# Sequence changes in a nanobody designed against a phage tail assembly protein

Target, a phage tail assembly protein from Phyllobacteriaceae (possibly a single domain): MRFDLRSPINRDDIHINTVVLRKPTLADRIALAKGFAGIEPTEDAKQGREMAVAMVARLCDLPPAAVRSMAIGDFRLITEAAIAALEGGNSNA

Starting nanobody (VHH): QVQLQESGGGLVQAGGSLRLSCAVSGITKGIILQYWYRQAPGKQRELVAIILVGGITIYADSAKGRFTISRDNTKNTVYLQMDNLKPEDTAVYYCNANTPFGSYWGQGTQVTVSS

Backbone model:
Amino acid sequence: MRFDLRSPINRDDIHINTVVLRKPTLADRIALAKGFAGIEPTEDAKQGREMAVAMVARLCDLPPAAVRSMAIGDFRLITEAAIAALEGGNSNA
Amino acid sequence: QVQLQESGGGLVQAGGSLRLSCAVSGITKGIILQYWYRQAPGKQRELVAIILVGGITIYADSAKGRFTISRDNTKNTVYLQMDNLKPEDTAVYYCNANTPFGSYWGQGTQVTVSS
């Protein structure tokens, strides 16, 4: 799934206008689950935000720092698509 | 406005079963984790079970083998099936939904297990 960023990511030697969200593999699901295991919940959004950064970074093949630099609107849309992709895989197992 | 509503609590004899529900409204997308916690009088809140986006589940040692967390995405509802209940399971049970933009708690439902 392809996303044209409304606000391109510009880092020193990285310039990104477009992000491609891959279809999750079993390996992707296992790696994300291991990264989430043992995380203690918090009363703020920090935990959910860092988990979303990890999901997007892995499924879009981006450094986490690039994901953190996304404009909030781009990040929200891509995060929602990543969640939908992860949820859809379980319904058709 | 995001609301979580727990239901299904009550009084049950030891060895019995209950099924708790947590219905989420005001959010249908972006939930990354959902939790069940419990708090007994005079004790700290403790984790019971977690369900992650994608359906992976994690249980506290006290819940393993007796409790099952599950999710119905069509109803946006999380369940906690509690079997072989013990008096030590007596507590207020809370659900939580965690998103990139907020962490939301329900009001709690009382579970009382009589000996």
């Amino acid at each position: 799934m392809r996303f044209d960023l409304r606000s391109p990511i510009n880092r020193d030697d990285i310039h990104i206008n477009t992000v491609v969200l891959r279809k999750p593999t079993l390996a992707d699901r296992i790696a994300l689950a291991k990264g989430f295991a043992g995380i203690e919940p918090t009363e703020d959004a920090k935990q959910g935000r860092e988990m979303a950064v990890a999901m997007v970074a892995r499924l879009c093949d981006l450094p986490p720092a690039a994901v953190r630099s996304m404009a909030i609107g781009d990040f929200r849309l891509i995060t929602e698509a990543a969640i939908a992709a992860l949820e859809g895989g379980n319904s058709n197992a | 406005q995001v609301q979580l509503q727990e239901s299904g609590g009550g009084l049950v004899q030891a060895g019995g079963s209950l099924r708790l529900s947590c219905a989420v409204s005001g959010i249908t997308k972006g939930i990354i984790l959902q939790y069940w916690y419990r708090q007994a009088p005079g004790k700290q809140r403790e984790l019971v079970a977690i369900i992650l986006v994608g359906g992976i589940t994690i249980y506290a040692d006290s819940a393993k083998g007796r409790f099952t967390i599950s999710r119905d995405n069509t109803k946006n509802t999380v369940y906690l099936q509690m079997d072989n209940l013990k008096p030590e399971d007596t507590a207020v049970y809370y659900c939580n939904a965690n998103t990139p933009f907020g962490s939301y708690w329900g009001q709690g439902t009382q579970v009382t297990v009589s000996s």

The site is mostly helical, with a loop at target residues 39–44. In the starting design, the binder's CDR1 lies against target M51, M55, E80 and I83 and reaches P41 and Q47. CDR2 covers target A33, F36, A37, L86 and E87. CDR3 runs along the loop and the next helix, placing binder F101 against target I72, F75 and R76.

Numbering is sequential along each chain and follows no antibody scheme. All mutations are in the binder. Every structure and effect described here is computed rather than measured.

## 1. I56→N

With I56→N, predicted binding holds steady against the starting design. This CDR2 isoleucine rests on target A33, which the polar asparagine only grazes. That small hydrophobic contact seems to contribute little, and I56 stays.

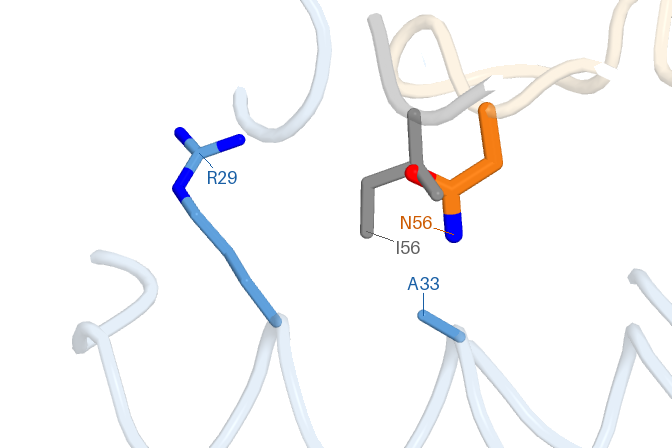
I56→N near target R29 and A33, with the old side chain gray, the new one orange and target residues blue. In every panel, a dashed line is a polar contact in that particular model; only those that persist from model to model count as bonds in the text.

## 2. L52→D

L52→D leaves the modelled stability of the complex about unchanged. Leucine in CDR2 lies against target F36, whereas aspartate gives up that ring and only brushes target R29 and A33. Replacing a hydrophobic contact with a charge is often costly, so this position appears forgiving. L52 is retained.

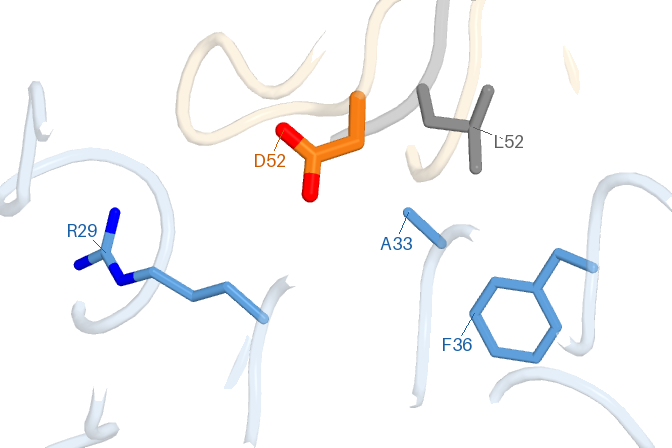
L52→D with target R29, A33 and F36.

## 3. I58→K

The predicted effect of I58→K is an improvement in binding. The CDR2 isoleucine touches target A37, while lysine lies along target F36 and hydrogen-bonds to the A37 backbone. Binder I50 also gains contact with F36.

Lysine plausibly fits because its hydrocarbon stem can cover a ring while its amine reaches a carbonyl near the end of the helix. This mutant becomes the best design so far.

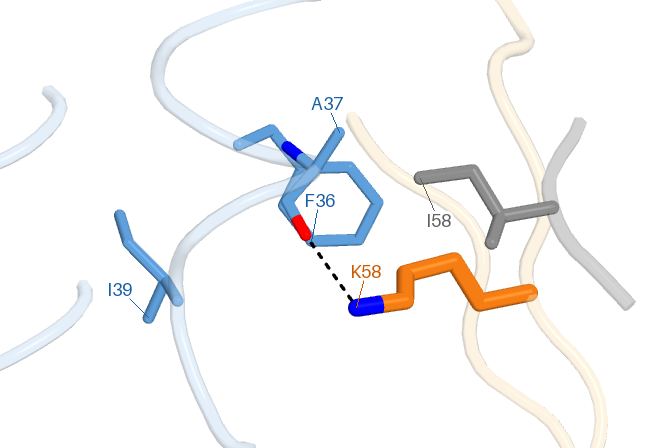
I58→K with target F36, A37 and I39.

## 4. G54→D

G54→D is predicted to destabilize binding relative to the best design so far. The CDR2 glycine sits just within reach of target L86. Aspartate presses against target F36, while binder L33 and I50 lose that ring and binder V53 loses target E87. The added side chain may be disrupting its neighbors' packing, and it is not kept.

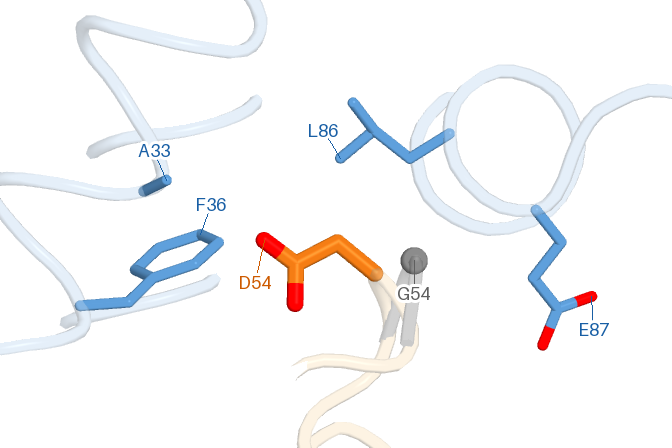
G54→D with target A33, F36, L86 and E87.

## 5. L52→I

In the model, L52→I may well bind as tightly as the best design so far. Both isomers contact target F36 and M51. Nearby, binder L33 trades F36 for M51 and binder Y35 loses its hydrogen bond to target Q47, with no evident net cost. Leucine stays.

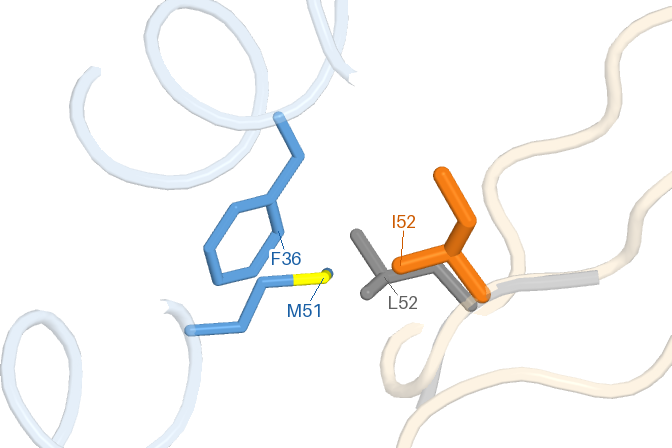
L52→I with target F36 and M51.

## 6. L52→M

Predicted binding also holds steady with L52→M. The more flexible methionine reaches the same target F36 and M51, although binder L33 and I50 lose F36. Together with the aspartate and isoleucine results, this suggests that position 52 has little preference for a particular shape. The mutation is not carried forward.

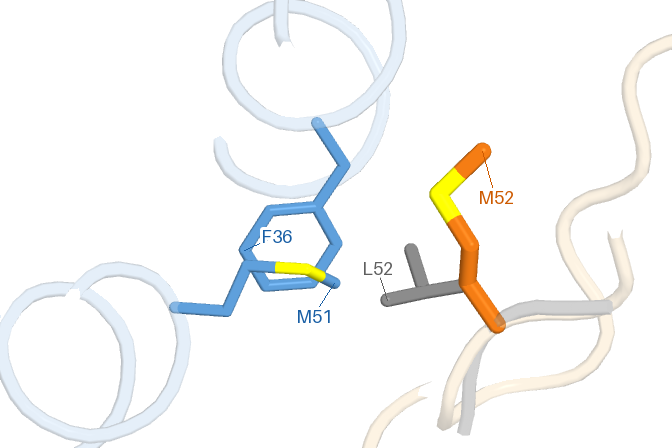
L52→M with target F36 and M51.

## 7. N98→K

N98→K leaves the complex about as stable as the best design so far, by prediction. In CDR3, asparagine hydrogen-bonds to the backbone of target D44 and G48. Lysine bonds to the target T42 backbone instead and lies against P41 and Q47. One way of holding the loop apparently substitutes for the other, and N98 remains.

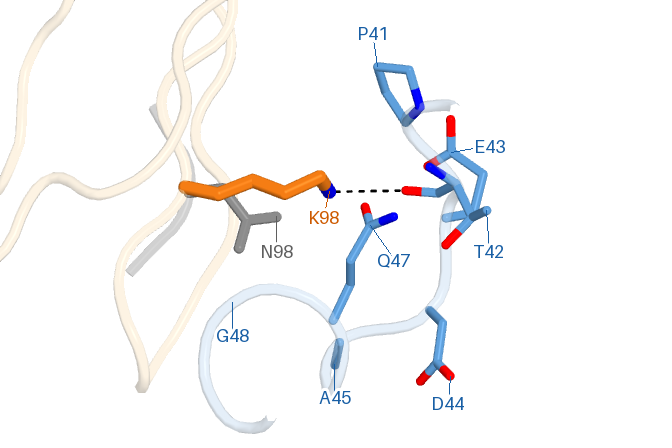
N98→K with target P41, T42, E43, D44, A45, Q47 and G48.

## 8. F101→G

The computed effect of F101→G is a reduction in binding. The CDR3 phenylalanine sits against target I72, F75 and R76, while glycine leaves only a faint contact with target A45. The nanobody shifts, and binder I32 loses target G48, M55 and I83. The ring probably anchors the pose by covering a largely hydrophobic patch, so F101 stays.

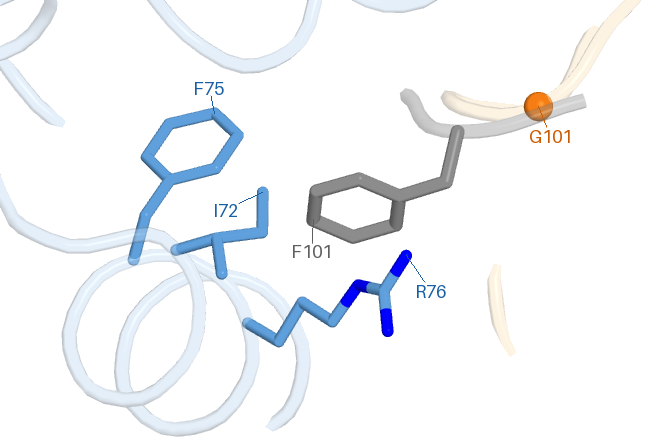
F101→G with target I72, F75 and R76.

## 9. G54→K

G54→K comes out as destabilizing for predicted binding. Where glycine just grazes target L86, lysine runs into target R29, bringing like charges together. Binder L33, I50 and K58 all lose target F36.

Repulsion may contribute, but negatively charged aspartate also does worse here, so the shared problem is more likely the presence of a side chain. Glycine is retained.

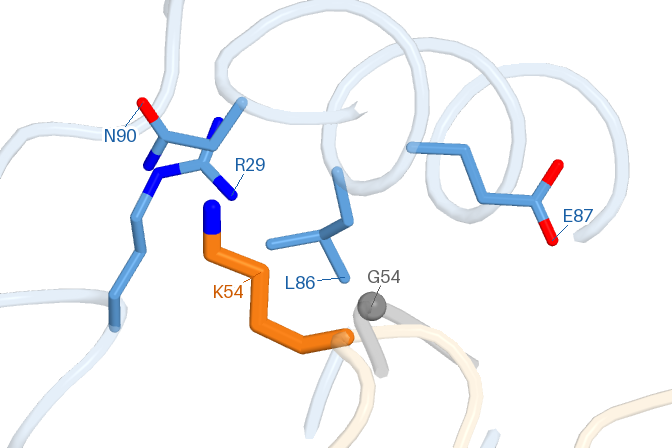
G54→K with target R29, L86, E87 and N90.

## 10. S103→R

The S103→R mutant is expected to bind less tightly than the best design so far. The CDR3 serine hydrogen-bonds to the target E43 backbone and contacts D44. Arginine bonds to the target T42 backbone and rests on E43, while binder L33 loses target F36 and Q47.

Arginine looks attractive beside acidic residues, yet no salt bridge appears. A small side chain may simply fit this loop better, and S103 stays.

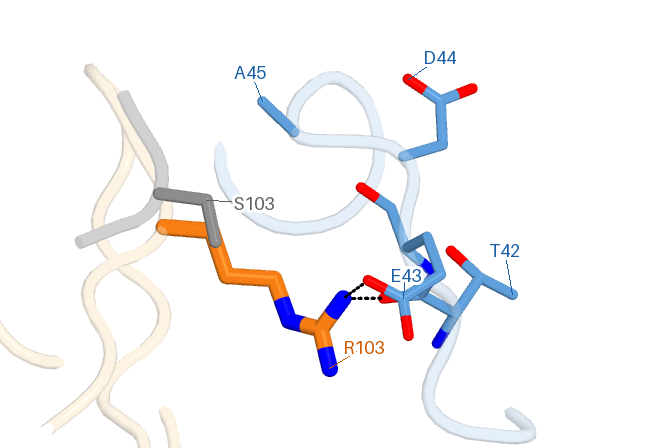
S103→R with target T42, E43, D44 and A45.

## 11. L33→Q/G54→A

With L33→Q/G54→A, predicted binding deteriorates. The CDR1 leucine lies against target F36 and Q47, whereas glutamine hydrogen-bonds to Q47 and touches M51. Alanine at binder position 54 finds no consistent partner, and neighboring V53 loses target I83 while gaining F36.

The result fits a preference for glycine at 54, but losing the leucine could also matter. The two effects cannot be separated, and neither mutation is kept.

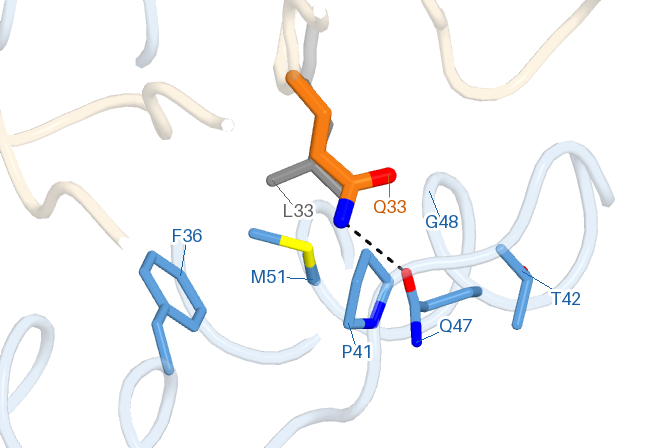
The L33→Q mutation with target F36, P41, T42, Q47, G48 and M51.

## 12. T99→S

T99→S is predicted to stabilize the complex. Both residues at this CDR3 position only skim target A45, G48 and R49. Binder L33 gains target M51 and binder K58 gains a hydrogen bond to the target I39 backbone, but both changes also occur in mutants that do worse. The contacts therefore do not explain the gain. This is now the best design so far, carrying I58→K/T99→S.

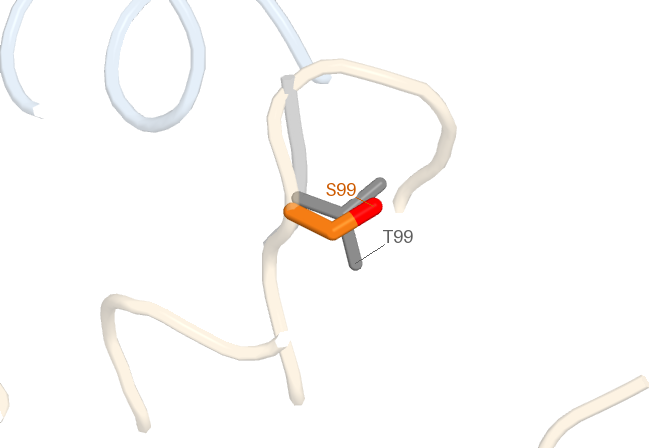
T99→S, with no target residue close enough to be drawn.

## 13. K58→E

Judged against the best design so far, K58→E reduces predicted binding. Lysine covers target F36 and hydrogen-bonds to the backbone of target A37 and I39. Glutamate ends up against target A33 and K34 as the whole nanobody shifts.

A carboxylate cannot donate hydrogen bonds to carbonyls, and neither can the original isoleucine side chain, which may explain why lysine beats both. K58 stays.

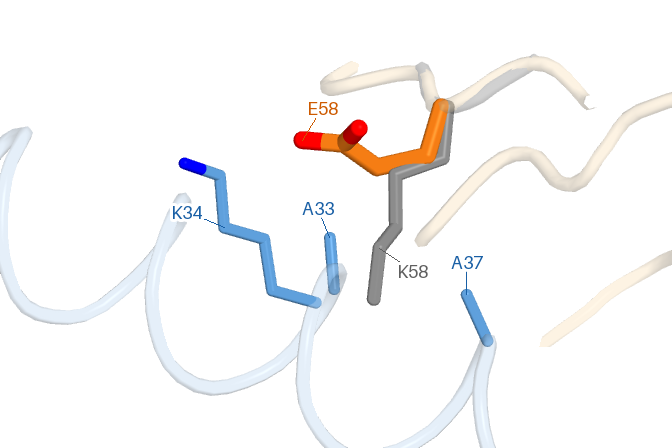
K58→E with target A33, K34 and A37, the old binder laid onto the new pose.

## 14. P100→A

The computed verdict on P100→A is stabilizing for binding. The CDR3 proline contacts target G48, R49, A52 and F75, and alanine keeps only F75. Binder N98 also loses its hydrogen bond to the target G48 backbone.

These losses do not account for an improvement, though removing proline's rigid ring might let the loop settle more comfortably. A100 joins K58 and S99 in the best design so far.

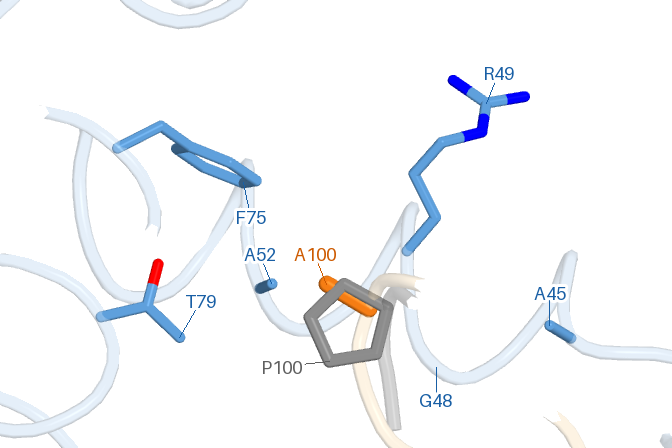
P100→A with target A45, G48, R49, A52, F75 and T79.

## 15. G54→N

G54→N is expected to bind far less tightly than the best design so far. Glycine sits lightly against target R29, L86 and N90. Asparagine moves onto target F36, while binder L33 loses that ring and binder Y35 loses target Q47.

Acidic, basic and neutral replacements all fare worse, which suggests that this turn needs glycine's small size or backbone freedom. G54 is retained.

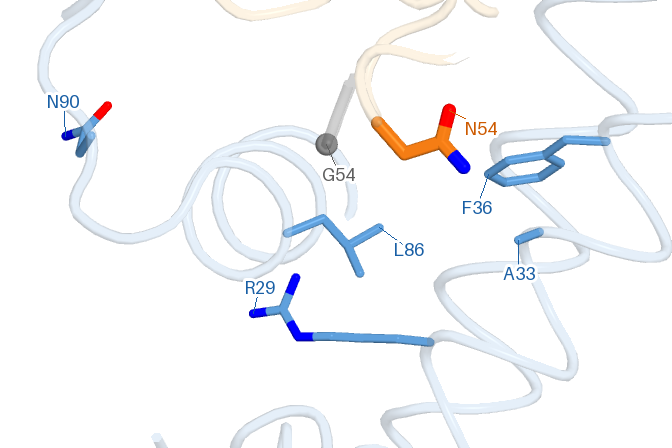
G54→N with target R29, A33, F36, L86 and N90.

## 16. K29→Y/G102→D

With K29→Y/G102→D, predicted binding improves over the best design so far. In CDR1, lysine contacts target E80, whereas tyrosine lies against target R76, and the binder G30 backbone now hydrogen-bonds to E80. In CDR3, aspartate only grazes target A45, as glycine does. Binder N98 regains its bond to the target G48 backbone, and binder Y35 trades target Q47 for P41.

An aromatic ring is a reasonable partner for arginine, but neither mutation is tested alone, so the credit belongs to the pair. Both are kept.

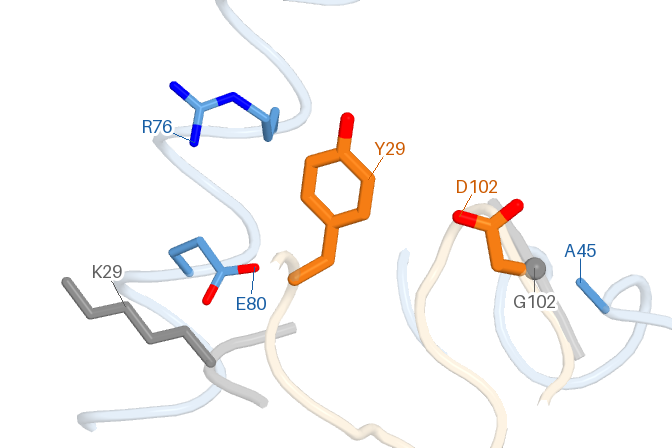
K29→Y/G102→D with target A45, R76 and E80, the old binder laid onto the new pose.

## What this target wants from a binder

The best design overall carries K29→Y/I58→K/T99→S/P100→A/G102→D. It is predicted to bind far better than the starting nanobody, with a confidently modelled interface.

Final sequence: QVQLQESGGGLVQAGGSLRLSCAVSGITYGIILQYWYRQAPGKQRELVAIILVGGITKYADSAKGRFTISRDNTKNTVYLQMDNLKPEDTAVYYCNANSAFDSYWGQGTQVTVSS

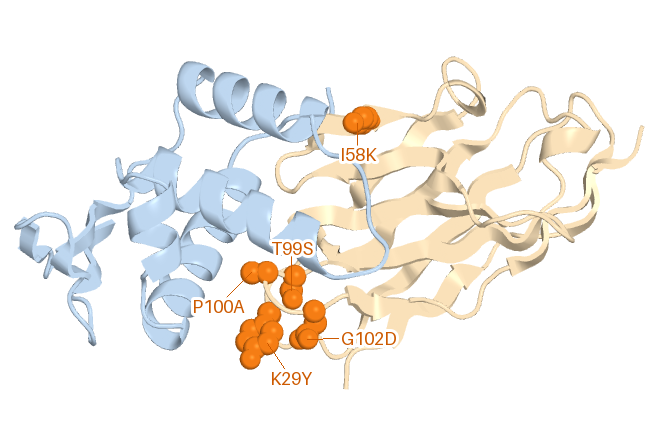
The final complex, with the target pale blue, the binder pale orange and side chains that differ from the start as orange spheres.

The predictions favor a large hydrophobic ring at binder 101, against target I72, F75 and R76. They favor lysine at binder 58, where it covers target F36 and bonds to the backbone of target A37 and I39, and glycine at binder 54. Binder I32, L33, I50 and V53 cover the hydrophobic surface around target F36, M51, M55 and I83, though none is tested individually.

In CDR3, the models prefer the small residues S99, A100 and S103, while either asparagine or lysine at 98 can hydrogen-bond to the target backbone. Binder Y29 and D102 are favored as a pair. Binder positions 52 and 56 tolerate the replacements tried without gaining from them.

The changes to avoid, according to these predictions, are adding a side chain at binder 54, stripping the ring from 101, putting glutamate at 58 and putting arginine at 103.